The target was Complex I intermediate-associated protein 30 from Sordariomycetes, or possibly one domain of it: MPPDWKLLYLYGGDNPWDSSLWTDSDDRVRGGKSQSHLHCESPEKAEFFGNLDITALGGAGFASQRTLGTLDLDLSQYDGLAIKVLKSDSKKYTVTIKDEILPPREDGRDQSTISWEFDFVPEAGEVKIPWDQFKATYRGRDKTDAKPLDIANIKRISFMMRSFFGTQSGDFSFTVGYLAAFSNRRDSSDSDVSFRKEHAASPAPAPAKPSSWLGWLCGWDRRA

The starting design was a 64-residue minibinder: DDDDDEDDEGLSEEELEAKFEREIARIEKDFEEPPGEDDDALLRLLLEAAAGRYLEKRERRRRR

Backbone model:
């Protein structure tokens, strides 16, 4: 596999995995029984694994691992994310990024923001995910009128195992060698490879609602 | 064929769709308060689970 790109390793590669930089975000907050873990037996790889339960919540379930806190990543010199997959169980996974995290509400709960998602069935090898392959969602629905992903301000990255219309459940495991940003070789640059810290508090614009739920569902097959 | 809690087998396609839309509305109402990040993920999955059940029932009816 000839390298036609330049990598900025975010986790793995020349930037060792550290499970303490990740935390679970599972459906147990609403009474689900799913569990996820991110385990780093060595600094060169991480295993995202656990159990997805869909019996406690009527066919719904999710287990996810997300970066802890708020990242300050400027990836504007890169063309997308790259994942080196070492092992997979052939289940369907989601990579999610956020470019906005809002302050907690008065009651201490986090506010909703757009999630940018990419679904895939990992196979051993390298997966390139250009920025335009991430799809915006808000409050459970596609957000086709979202502002473009702000790749200069990546605040969170997540791996998620979810039920996908109740079609998968049970033990899952996905082993990652690295998670990186990539750019094509022609775009070589001495871009900043370190995290930057910035104040993240900005009001999100009000999201537009879909005209009908069935229209939203048909959009999953492209168009009605 | 009658092991569900509702009489869905006796519904017309229009009645099945109306029942599905009421279920969706009920799920969305439960999340009407500003949700946390975990609530957003769960909302999507509850909507997907309801849609999966509806689509399966509709396809069985259309195949008959």
């Amino acid at each position: 596999m000839p390298p036609d790109w330049k990598l900025l390793y975010l986790y793995g590669g020349d930037n060792p995995w550290d499970s303490s930089l990740w935390t679970d975000s599972d459906d147990r907050v609403r009474g689900g029984k799913s569990q996820s873990h991110l385990h780093c037996e060595s600094p060169e790889k991480a295993e995202f694994f656990g159990n997805l339960d869909i019996t406690a919540l009527g066919g719904a379930g999710f287990a996810s691992q997300r970066t802890l806190g708020t990242l300050d990543l400027d990836l504007s010199q890169y063309d997308g994310l790259a994942i080196k997959v070492l092992k997979s169980d052939s289940k369907k996974y989601t990579v999610t990024i956020k470019d906005e995290i809002l302050p907690p509400r008065e009651d201490g709960r986090d506010q909703s923001t757009i999630s940018w998602e990419f679904d895939f069935v990992p196979e051993a090898g390298e997966v390139k995910i250009p920025w335009d392959q991430f799809k915006a969602t808000y409050r459970g629905r596609d957000k086709t009128d979202a502002k473009p992903l702000d790749i200069a301000n990546i605040k969170r990255i997540s791996f998620m195992m979810r039920s996908f219309f109740g079609t998968q459940s049970g033990d899952f495991s996905f082993t990652v060698g690295y998670l990186a940003a990539f750019s094509n070789r022609r775009d070589s640059s001495d871009s900043d490879v370190s995290f930057r810290k910035e104040h993240a508090a900005s009001p999100a614009p009000a999201p537009a609602k879909p005209s009908s739920w069935l229209g939203w569902l048909c959009g999953w097959d492209r168009r009605a | 064929d009658d092991d569900d809690d509702e009489d869905d087998e006796g519904l017309s396609e229009e009645e099945l769709e109306a029942k599905f839309e009421r279920e969706i509305a009920r799920i969305e109402k439960d999340f009407e308060e500003p949700p946390g990040e975990d609530d957003d993920a769960l909302l999507r999955l509850l909507l997907e689970a309801a849609a999966g059940r509806y689509l399966e029932k509709r396809e069985r009816r259309r195949r008959r």

The target's site was rich in arginine, including R30, R109, R139 and R162. It also offered a patch of small residues, G58 to G61, beside F62, and a hydrophobic helix bearing W213 and L217. The binder met it mainly with helix 3, helped by helix 2 and the loop between them. None of these binders was made or assayed, so all structures and binding effects are predictions.

## Mutant 1: F20N+R44K

With F20N+R44K, predicted binding was reduced, and the starting design remained the parent. Binder F20 had rested against target W213, while binder R44 had formed a salt bridge with target E117. The mutant could not be placed reliably on the target, and this pair alone could not show which substitution was responsible.

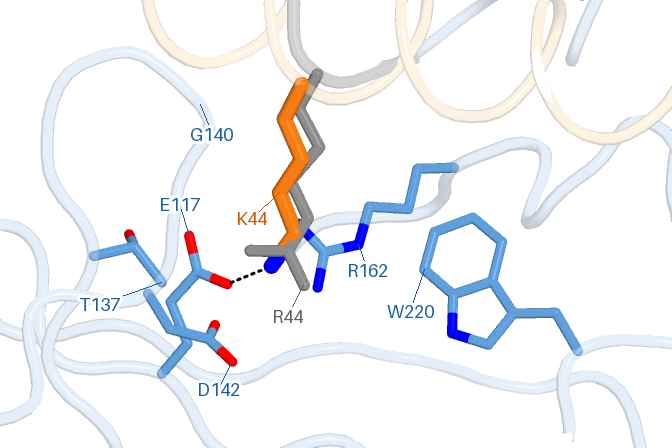
R44K is shown with the old side chain in gray, the new one in orange, and target residues including E117, G140 and R162 in blue. Here and below, any dashes link polar atoms that lie close in one sampled model; the text goes by what most predictions agree on, which may be fewer bonds.

## Mutant 2: E21D

E21D left predicted affinity about where it was and was not kept. The glutamate had only grazed target L214, whereas the aspartate paired with target R222. The new salt bridge may have done little more than repay the cost of taking its charges out of water.

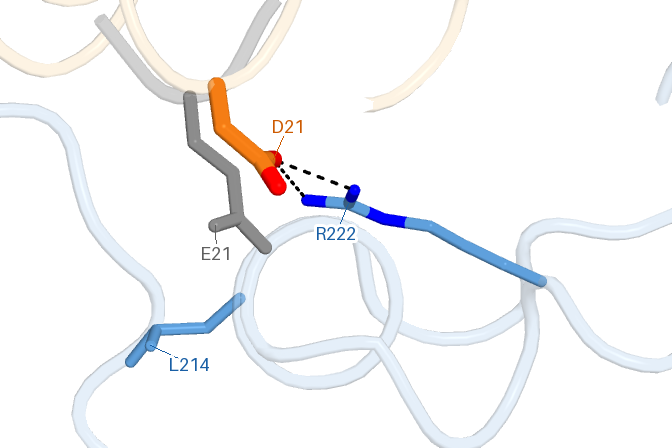
E21D is shown with target L214 and R222.

## Mutant 3: F20I

F20I had a negative predicted effect and was dropped. No dependable binding geometry emerged, so the new contacts could not be read. Isoleucine is still hydrophobic, which suggests that packing against target W213 depended on the size or flat ring of phenylalanine.

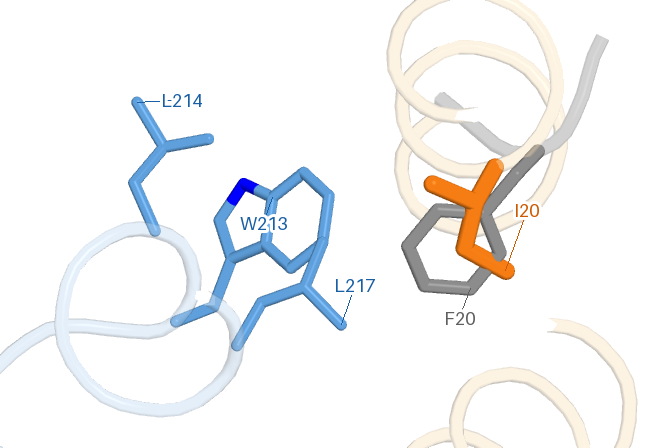
F20I is shown with target W213, L214 and L217.

## Mutant 4: P35E+R44K

With P35E+R44K, computed binding went up, and this mutant became the parent. In the binder's loop, P35 had lain against target S112 and R139. The glutamate instead formed a salt bridge with target R109, which lost its pairing with binder D39. Binder K44 kept the arginine's bridge to target E117, and binder E17 gained contact with target W213.

An extra acid plausibly suited this basic surface, but neither substitution was tried alone. The tolerance of lysine here did point to F20N as the likelier problem in mutant 1.

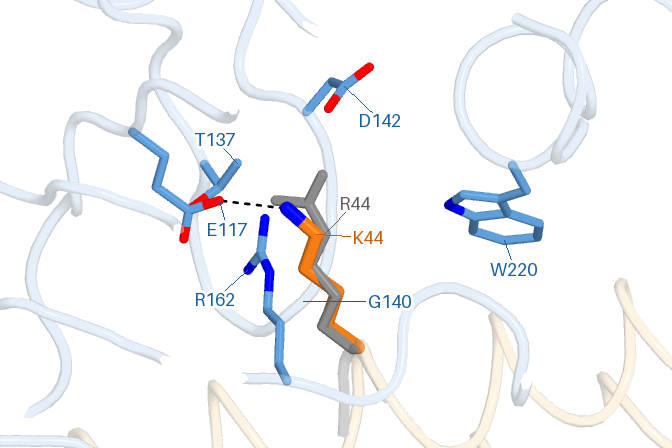
R44K is shown with target residues including E117, G140 and R162.

## Mutant 5: E33W

After E33W, predicted binding was essentially unchanged, and the parent stood. This loop position had made no lasting contact, and even tryptophan only brushed target R105, apparently finding little surface to bury against. Binder E17 lost its contact with target W213.

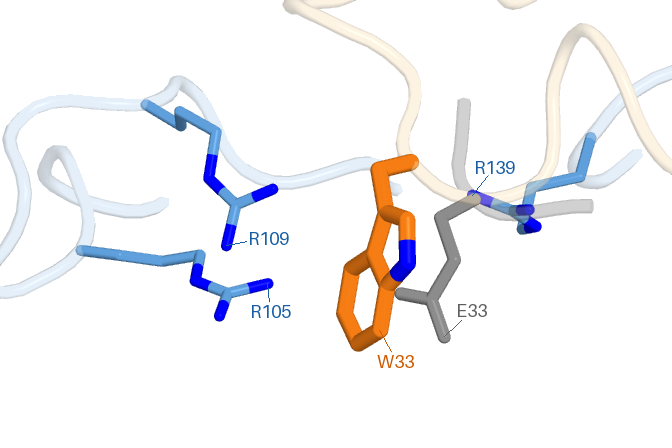
E33W is shown with target R105, R109 and R139.

## Mutant 6: K44W

The predicted effect of K44W was roughly neutral, so lysine stayed. Tryptophan gave up the salt bridge to target E117 but removed a positive charge from beside target R162, and it lay against target G140, R141, K209, W213 and W216. Binder I24 and L47 also met target W213. The added packing and relief from repulsion may have balanced the lost charge pair.

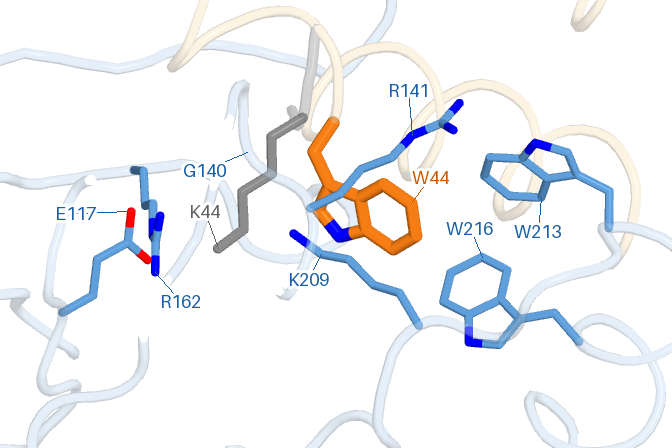
K44W is shown with target residues including E117, R141, W213 and W216.

## Mutant 7: L45V

L45V raised predicted affinity and was carried forward. Valine touched the same target residues as leucine: A60, G61, F62 and R162. Nearby, binder E48 gained a salt bridge to target R162 and contact with target F164, although binder L42 left target L57 and binder E17 left target W213. The shorter side chain may have let helix 3 settle more favorably against this patch.

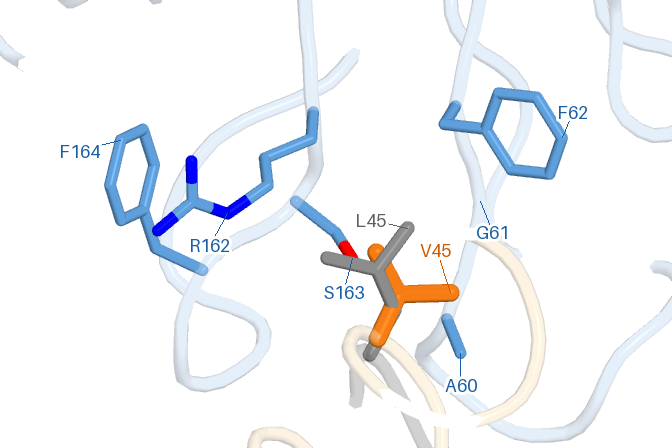
L45V is shown with target residues including A60, G61, F62 and R162.

## Mutant 8: L43E

With L43E, computed binding held about level, and leucine was retained. Glutamate stayed against target R139 and added a salt bridge to it. Leucine's nonpolar contact with the arginine seems to have served about as well as a complementary charge.

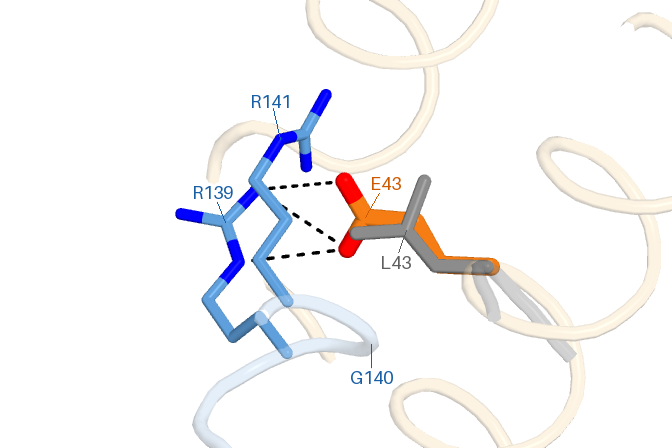
L43E is shown with target R139, G140 and R141.

## Mutant 9: A41F+V45Y

A41F+V45Y lowered predicted affinity and was set aside. Both rings touched target F62 and reached target M160, but binder position 45 no longer met target A60 and G61. Packing was also lost between binder K44 and target R162, and between binder E48 and target F164. The added bulk may have disturbed the seating of the helix, though the effects of the two rings could not be separated.

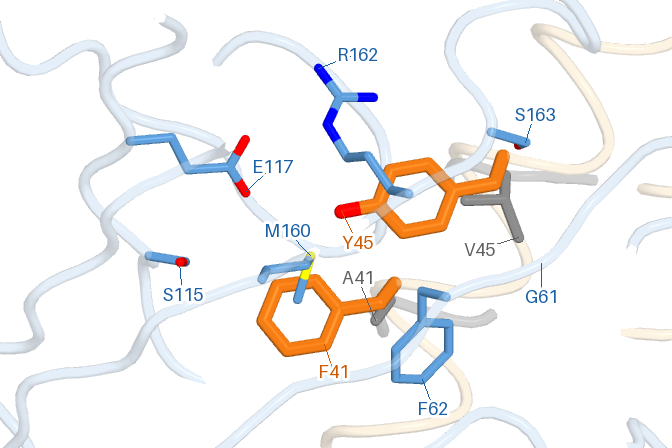
A41F+V45Y is shown with target residues including G61, F62, M160 and R162.

## Mutant 10: R58A

R58A made no clear difference to predicted binding and was not adopted. Neither side chain engaged the target consistently, which fits a position outside the interface. A backbone hydrogen bond between binder G36 and target D110 disappeared without evident cost.

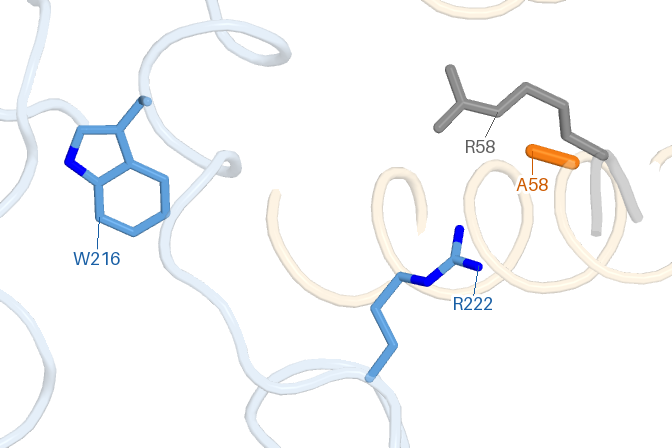
R58A is shown with target W216 and R222.

## Mutant 11: L46P

With L46P, computed binding went down sharply, and the parent was kept. Leucine had rested on target A60, while the mutant had no trustworthy placement. Proline lacks the backbone NH needed for helical hydrogen bonding, so it probably distorted helix 3 in the middle of its binding face.

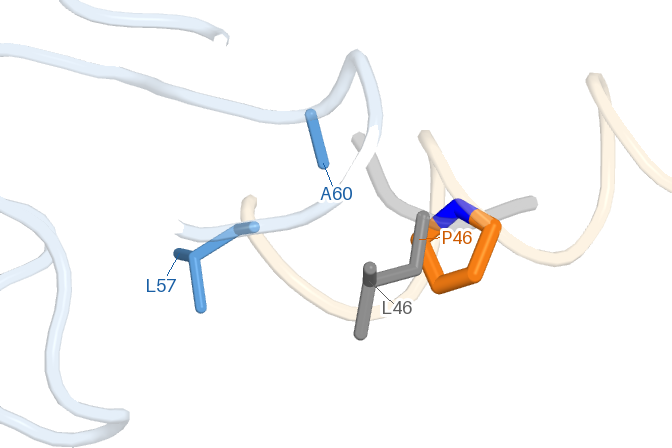
L46P is shown with target L57 and A60.

## Mutant 12: D39A

D39A had a positive predicted effect and joined the parent. Aspartate had formed a salt bridge with target R30, which alanine hardly reached. The binder's loop, however, gained hydrogen bonds from its P34 backbone to target R139 and from its G36 backbone to target S112. Binder E35 lost its packing against target R109 and paired with target R105, while binder F31 left target R30. Releasing the aspartate's bridge may have allowed a better loop arrangement, and alanine's preference for helices may also have helped.

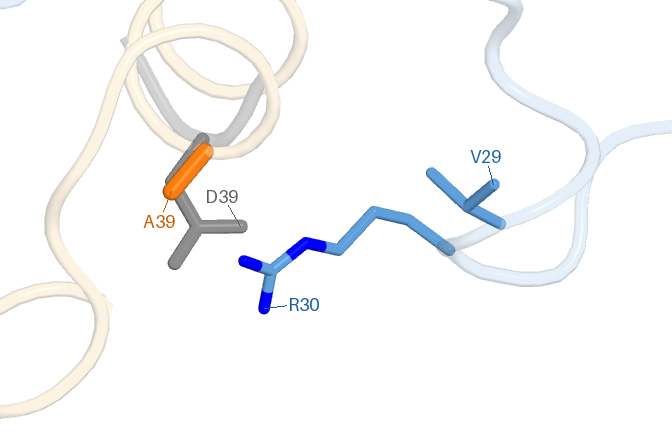
D39A is shown with target V29 and R30.

## Mutant 13: L43K

L43K left predicted binding much the same and was not carried forward. Lysine still lay along target R139 and added a hydrogen bond to its backbone, but brought like charges together. Binder D40 lost its salt bridge to that arginine, and binder L47 left target G140. These gains and losses may have cancelled.

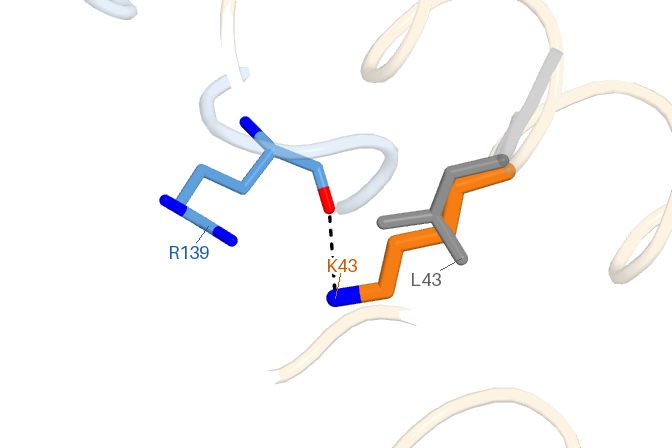
L43K is shown with target R139.

## Mutant 14: P34A

With P34A, predicted affinity was about unchanged, so proline stayed. Alanine preserved the hydrogen bond to target R139. That bond came from the binder's backbone, which probably explains why the side chain mattered little.

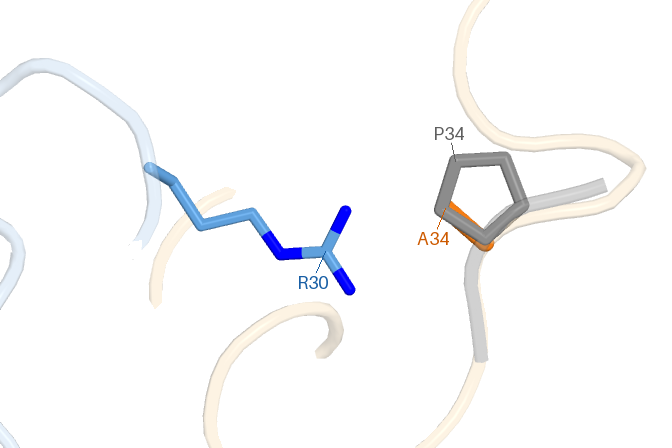
P34A is shown with target R30.

## Mutant 15: D40N+L42K

After D40N+L42K, predicted affinity fell steeply, and the pair was discarded. Binder D40 had hydrogen-bonded to target S112 and formed a salt bridge with target R139. Asparagine instead contacted target S115, Y138 and the backbone of R139 and G140. Binder K42 kept leucine's contact with target R30 and added target F62.

The whole binder shifted, forming new salt bridges but losing the backbone bonds from its F31 and P34 to target R139 and the bridge from its E35 to target R105. Removing an acid and adding a base probably suited this arginine-rich surface poorly, but neither substitution could be blamed alone.

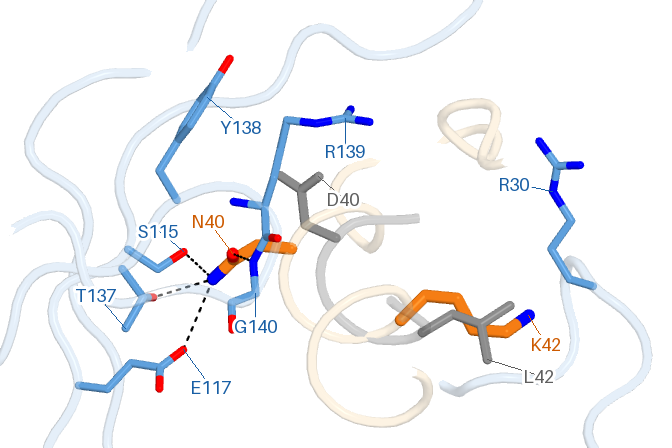
D40N+L42K is shown with target residues including R30, S115, Y138 and R139.

## The final design

The best design carried P35E+D39A+R44K+L45V. Its predicted binding was greatly improved over the start, and its interface was modelled with confidence.

Its sequence was: DDDDDEDDEGLSEEELEAKFEREIARIEKDFEEPEGEDADALLKVLLEAAAGRYLEKRERRRRR

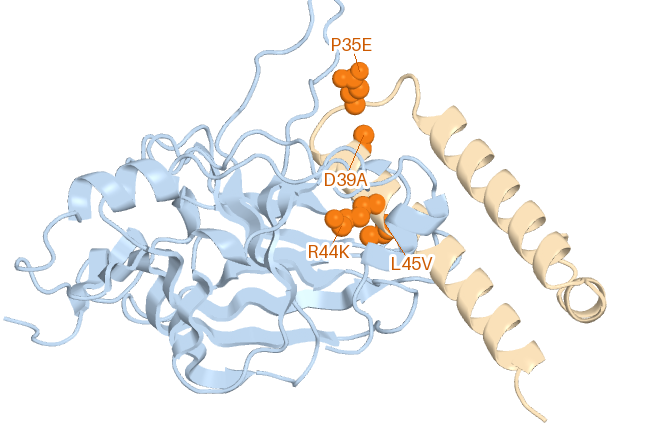
The final complex is shown with the target in pale blue, the binder in pale orange, and the side chains of P35E+D39A+R44K+L45V as orange spheres.

## What the target wants

The predictions favored a regular helix 3 with compact nonpolar side chains facing target F62: alanine at binder position 41 and valine at 45. Around that center, binder acids met target arginines, with E28 to R141, E35 to R105, E37 to R66 and R156, D40 to R139 and E48 to R162, though most of these pairs were not tested individually. Binder F20 supplied an aromatic ring against target W213 and L217, and the binder's loop backbone bonded to target S112 and R139.

Extra salt bridges were not automatically rewarded. Binder position 39 did better with alanine than aspartate, and position 43 accepted leucine, glutamate or lysine. Position 44 took lysine or tryptophan, while the substitutions at 21, 33, 34 and 58 mattered little. The predictions argued against replacing binder F20, putting proline in the middle of helix 3, placing large rings at both 41 and 45, and combining a neutral residue at 40 with a positive one at 42.